The target is photosystem I assembly protein Ycf3 from the Terrabacteria group.

Target sequence, possibly one domain of the protein: MMNADELQKEGLRLFQEGLYDEAAQRFSEALEHFAEEGREIEAGEMLNNIALIRRKQSRWPEAVASLEEARRVFVRLGDKSREAQVLGNLGSVYASMGRRDEAIPAWQTAIATFAELEDNQRQGETLLALGVALFKNGQREAGFAAYQAGIQLVENPTPMQKFTRMLLALQMRVFGVR

Starting antibody Fv, numbered sequentially along each chain: VH: EVQLQESGPSLVKPSQTLSLTCSVTGDSLLYYRISWIRKFPGNKLEYMGYIGHEGRTFYHPSLKSRISITRDTSKNQYYLQLNSVTTEDTATYYCASLGRGVWGAGTTVTVSS VL: DIVLTQSPATLSVTPGDSVSLSCRASQSVDKYLHWYQQKSHESPRLLIKYATELMSGIPSRFSGSGSGTDFTLSINSVETEDFGMYFCQQSYTDLLTFGGGTKLEIK

Every structure and outcome here is a computed prediction, with no experimental measurement behind it.

What does VH G52A/R56A do to the starting design?

Prediction: The pair weakens binding, and the start remains the running best. VH Arg56 lies against target Glu29 and forms salt bridges with it and Glu32, which a short, neutral alanine cannot do. VH Gly52 only grazes target Glu32, but an added methyl group could crowd that spot. The variant cannot be placed reliably on the target, so both explanations are inferences from the starting structure.

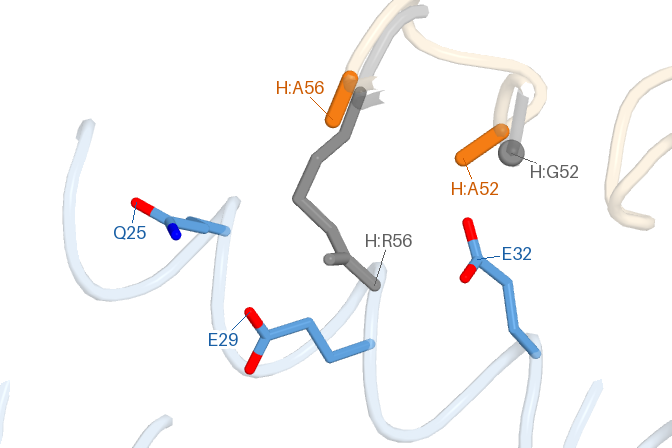
VH G52A/R56A is overlaid on the earlier pose, with old side chains in gray, new ones in orange, and target Gln25, Glu29 and Glu32 in blue. Dashes in these pictures mark polar contacts in a single prediction; only those that persist from model to model count as bonds in the text.

How does VH R33I/R56L compare?

Prediction: It is inferior by the score and is set aside. Both VH arginines form salt bridges with target Glu32, and VH Arg56 also pairs with target Glu29. Isoleucine and leucine offer hydrophobic bulk but no positive charge, probably a poor trade beside these carboxylates. No dependable pose emerges to show where they would sit.

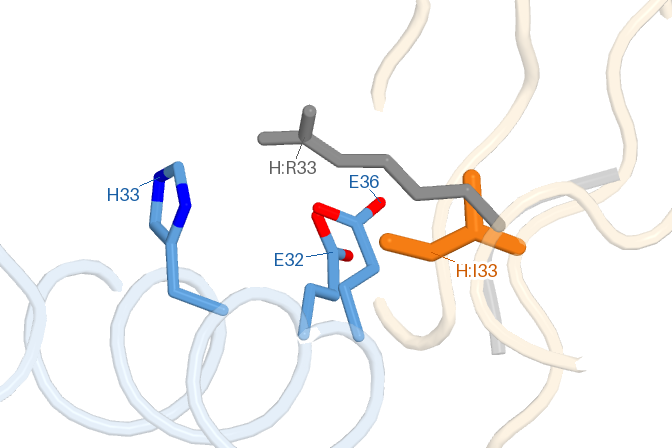
VH R33I is laid onto the earlier pose beside target Glu32, His33 and Glu36.

What happens with VH E54D/G99N?

Prediction: These mutations are expected to weaken binding. VH Glu54 makes a salt bridge with target Arg54, and aspartate keeps the charge while shortening the reach. VH Gly99, in CDR-H3, brushes target Glu36, where asparagine would need more room and allow less backbone freedom. Either could matter, but the variant's placement is too uncertain to tell.

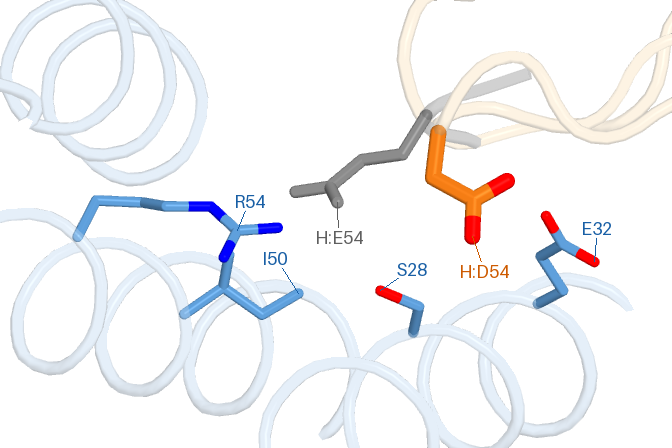
VH E54D is shown with target Ser28, Glu32, Ile50 and Arg54.

What is the effect of VH R33G/R56F?

Prediction: The score rates this variant inferior to the start. Glycine removes the VH Arg33 side chain that pairs with target Glu32, while phenylalanine puts a neutral ring where VH Arg56 meets target Glu29 and Glu32. The new contacts are unresolved. Small, aliphatic and aromatic replacements for VH Arg56 have now all appeared in inferior pairs, which suggests that its charge matters, although it is never changed alone.

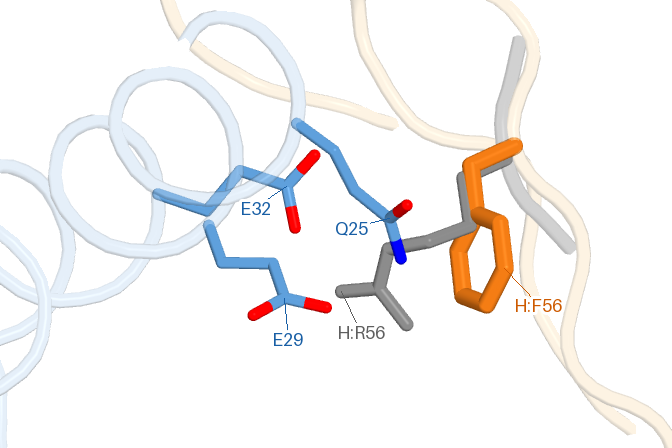
VH R56F is superimposed on the earlier pose near target Gln25, Glu29 and Glu32.

How does the design respond to VH D27F/H53Y?

Prediction: Modelled binding weakens. VH His53 is closely surrounded, hydrogen bonding to target Ser28 and Glu69, resting against Leu31, Glu32 and Leu47, and making a backbone hydrogen bond with Glu32. Tyrosine may be too large for that space. VH Asp27 has no consistent target contact, but without a trustworthy pose its replacement cannot be cleared of a share in the loss.

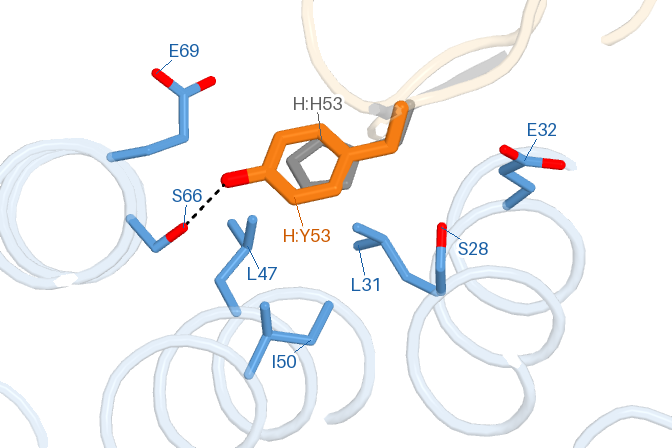
VH H53Y appears among target Ser28, Leu31, Glu32, Leu47, Ile50, Ser66 and Glu69.

What about VH R33Y/G99D?

Prediction: This pair is inferior by the score, leaving the start as the running best. Tyrosine cannot reproduce the salt bridge from VH Arg33 to target Glu32, and aspartate at VH position 99 would bring a negative charge close to target Glu36. Both changes plausibly worsen the match to this acidic helix, though the complex is not modelled firmly enough to confirm it.

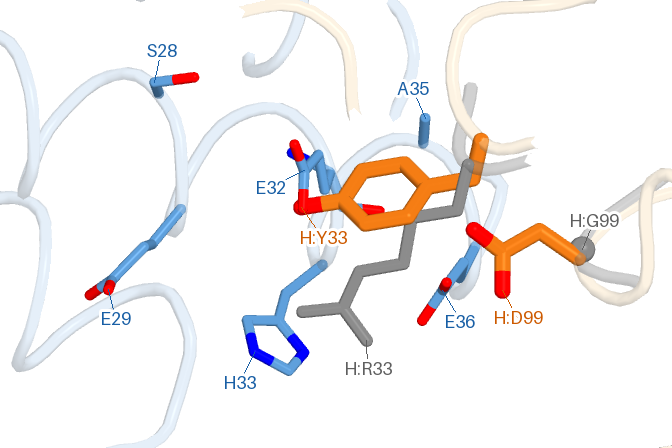
VH R33Y/G99D is overlaid on the earlier pose with target Ser28, Glu29, Glu32, His33, Ala35 and Glu36.

Where does VH H53N/L98F stand against the running best?

Prediction: It is far superior by the score and becomes the running best, carrying both mutations forward. VH Asn53 hydrogen bonds to the side chain and backbone of target Ser28 and keeps the packing and backbone hydrogen bond with Glu32. It gives up histidine's contacts with target Leu31, Leu47 and Glu69. VH Phe98 just reaches target Glu36, whereas the leucine had no regular contact.

Elsewhere, VH Asp27 gains salt bridges to target Arg72 and Arg76, and VH Tyr32 replaces VH Tyr31 as a hydrogen-bond partner of Arg76. VH Leu30 loses its packing against target Glu69, and VH Glu54 its salt bridge to target Arg54. The gain may come from this resettling of the loops, but the round cannot assign it to either mutation.

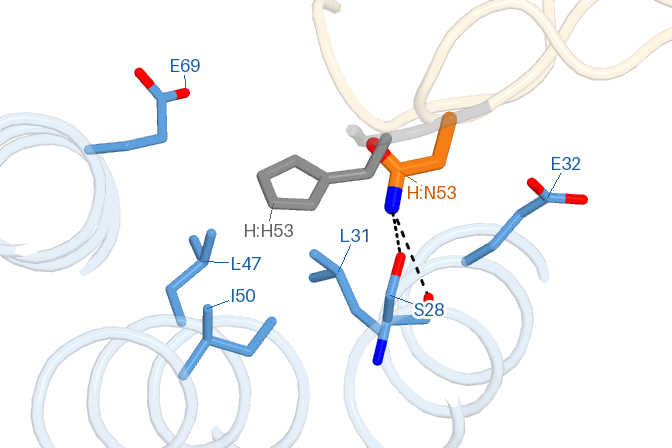
VH H53N is shown with target Ser28, Leu31, Glu32, Leu47, Ile50 and Glu69.

What follows from VH N53H/G55D?

Prediction: Binding is expected to strengthen, and this variant takes over as the running best. The restored VH His53 again lies against target Leu31, keeping a hydrogen bond to target Ser28 and the contacts with Glu32. VH position 55 makes no lasting target contact as either glycine or aspartate.

In CDR-H1, VH Ser28 gains a hydrogen bond to target Arg72, VH Leu30 a backbone hydrogen bond with target Glu69, and VH Tyr31 packing against target Ala43. The bonds that VH Asp27 and Tyr32 gained in the previous round disappear. Asparagine at VH position 53 is thus not required to surpass the start, which hints that VH L98F contributes, although VH G55D prevents a clean comparison.

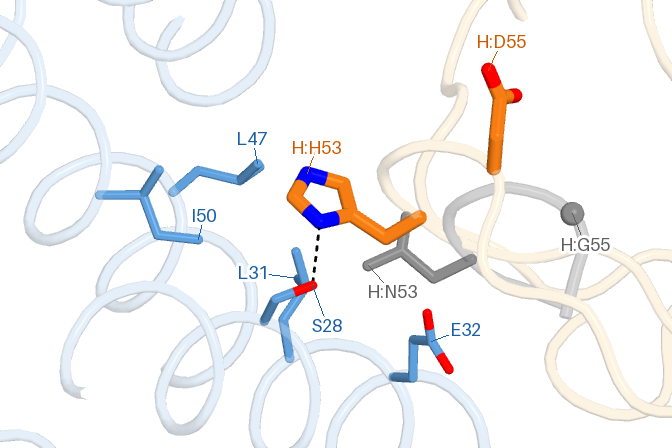
VH N53H/G55D is drawn beside target Ser28, Leu31, Glu32, Leu47 and Ile50.

How does VL Y32K/Y50F fare?

Prediction: By the score, it is inferior to the running best. VL Tyr32 has no steady target contact, and the lysine replacing it only skims target Glu37, without a salt bridge. VL Tyr50 lightly touches target Glu36 and Glu37, while phenylalanine settles against Glu37. These contacts do not explain the decline.

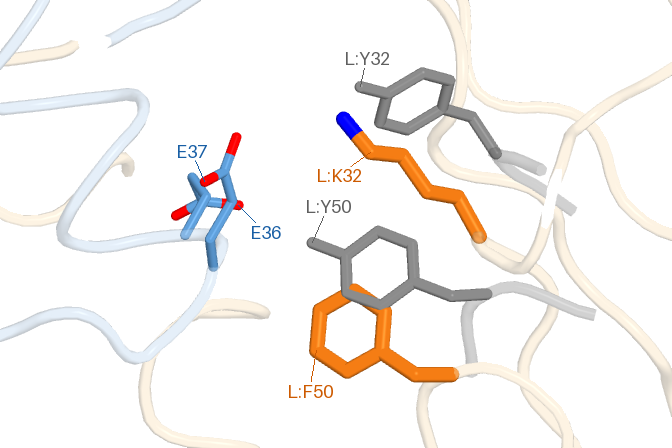
VL Y32K/Y50F is shown with target Glu36 and Glu37.

And VL Y50F/L54S?

Prediction: Modelled binding is essentially unchanged, so the running best stays. VL Phe50 again rests on target Glu37, and neither leucine nor serine at VL position 54 engages the target. The hydroxyl of VL Tyr50 therefore seems dispensable and the closer packing of little benefit, unless the two mutations offset each other.

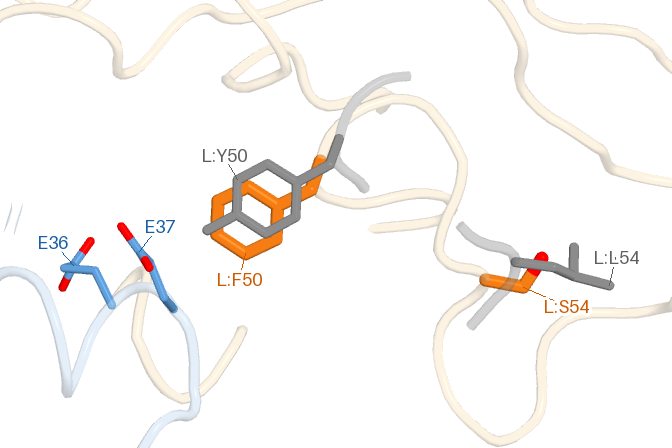
VL Y50F/L54S appears with target Glu36 and Glu37.

What does VL Y50F/E53T bring?

Prediction: This combination is predicted to weaken binding. VL Phe50 makes the same contact with target Glu37, and VL position 53 has no stable target partner before or after. In the other chain, VH Ser28 loses its hydrogen bond to target Arg72. Since VL Y50F also occurs in a neutral pair, an indirect effect of VL E53T is a plausible but unproven cause.

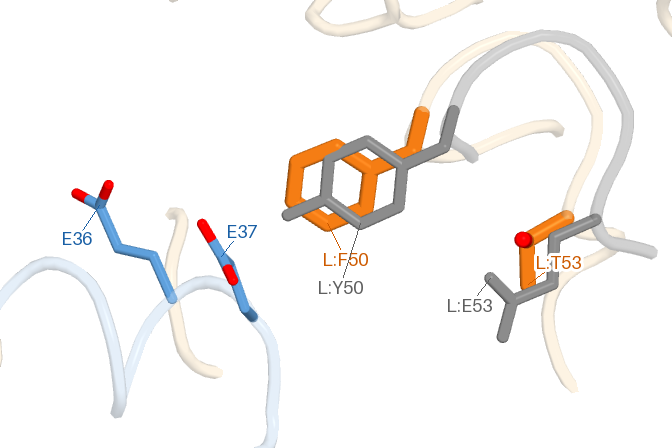
VL Y50F/E53T is drawn with target Glu36 and Glu37.

What is the result of VH L29I/G52S?

Prediction: The variant is far inferior by the score. VH Leu29 has only glancing contact with target Glu69, Arg72, Val73 and Arg76, as VH Gly52 does with target Glu32. A beta-branched isoleucine might distort CDR-H1, and serine might crowd CDR-H2, but no reliable pose is available to check. Alanine at VH position 52 was also part of an inferior pair, consistent with little room there.

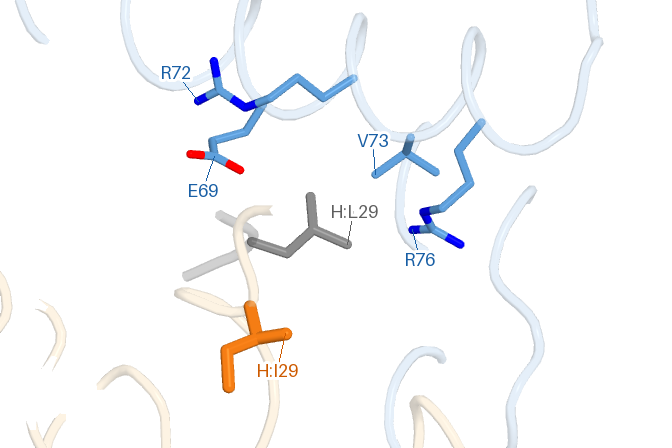
VH L29I is shown near target Glu69, Arg72, Val73 and Arg76.

How does VH S28E/R33N affect the design?

Prediction: Computed binding weakens sharply. VH Ser28 hydrogen bonds to target Arg72, and although glutamate could in principle pair with that arginine, the variant finds no convincing pose. Asparagine at VH position 33 lacks the length and charge that arginine uses against target Glu32. That loss would fit the earlier rounds, but the two effects are not separated.

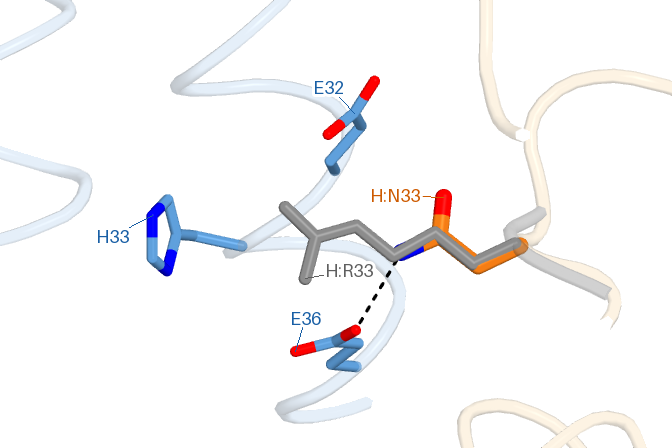
VH R33N appears beside target Glu32, His33 and Glu36.

What happens when both chains change, in VH R100G/VL L96W?

Prediction: The result is inferior by the score and is not kept. Neither position holds a target contact before or after, yet the antibody shifts on the target. VH Leu29 now meets target Glu40, and VH Tyr32 lies against target Leu31 and Glu69. VH Tyr31 leaves target Leu31, and the hydrogen bonds from VH Ser28 to target Arg72 and from VH Leu30 to target Glu69 are lost. The mutated positions may help support the loops that do make contact.

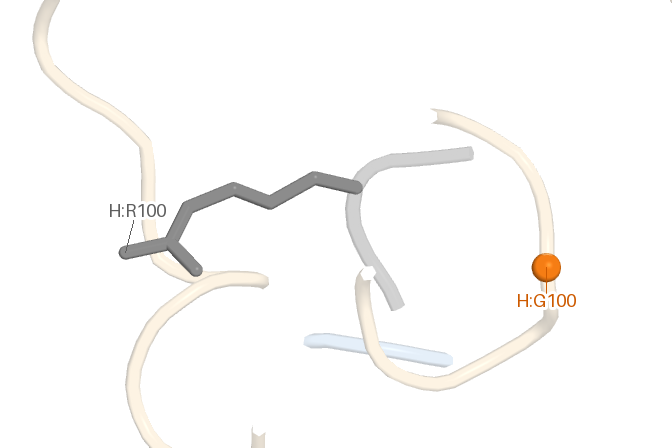
VH R100G is shown with the old binder laid onto the new pose and no target residue close enough to draw.

How does VH R33N/H53K compare with the running best?

Prediction: It is expected to weaken binding greatly. Asparagine removes the charge behind the VH Arg33 salt bridge to target Glu32. Lysine supplies a positive charge at VH position 53, but its flexible chain may be a poor substitute for a histidine that hydrogen bonds to target Ser28 and fits against Leu31 and Glu32. The variant's own contacts remain uncertain.

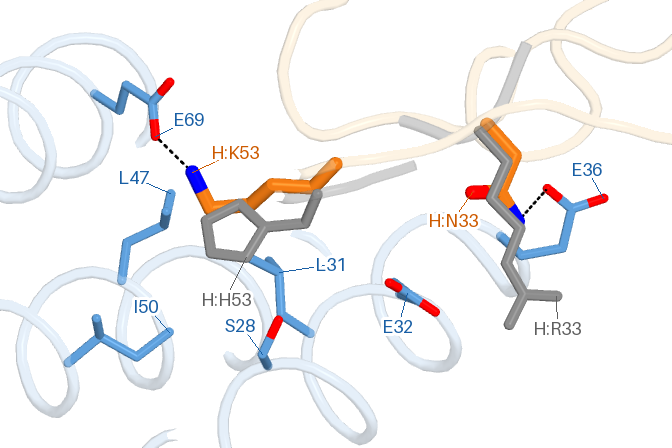
VH R33N/H53K is drawn with target Ser28, Leu31, Glu32, Glu36, Leu47, Ile50 and Glu69.

Which design is best overall?

Prediction: The design from the eighth round, which differs from the start by VH G55D/L98F, is far superior to it by the score. Its interface is modelled with moderate confidence. Neither new side chain is a main contact, so their benefit is probably indirect.

Final sequence: VH: EVQLQESGPSLVKPSQTLSLTCSVTGDSLLYYRISWIRKFPGNKLEYMGYIGHEDRTFYHPSLKSRISITRDTSKNQYYLQLNSVTTEDTATYYCASFGRGVWGAGTTVTVSS VL: DIVLTQSPATLSVTPGDSVSLSCRASQSVDKYLHWYQQKSHESPRLLIKYATELMSGIPSRFSGSGSGTDFTLSINSVETEDFGMYFCQQSYTDLLTFGGGTKLEIK

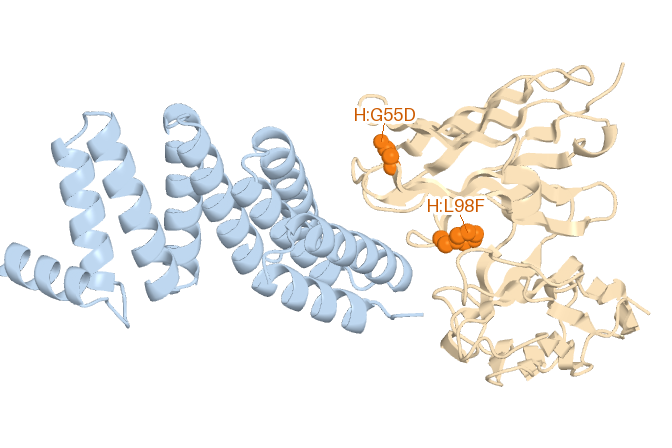
The whole final complex shows the target in pale blue, the binder in pale orange, and the VH G55D/L98F side chains as orange spheres.

What does this target want from a binder?

The predictions favor an interface carried by CDR-H1 and CDR-H2. Long, positive side chains at VH Arg33 and Arg56 meet target Glu32, while the acidic VH Glu54 reaches target Arg54. The aromatic VH Tyr31, never varied here, covers a largely hydrophobic patch of target Leu31, Ala35, Ala43, Leu47 and Val73, with VH Tyr32 alongside on Ala35. VH position 53 suits a compact hydrogen-bonding residue, histidine or asparagine, facing target Ser28. VH Ser28 hydrogen bonds to target Arg72, and backbone hydrogen bonds link VH Leu30 to target Glu69 and VH Gly99 to target Glu36.

Around these contacts, the predictions favor VH Phe98 together with Asp55, and appear to tolerate either tyrosine or phenylalanine at VL position 50. They disfavor neutral replacements for VH Arg33 and Arg56, tyrosine or lysine at VH position 53, and side chains added at VH Gly52 or Gly99. Positions with little or no target contact are not automatically safe to change. Because all mutations come in pairs, each single-position preference remains an inference.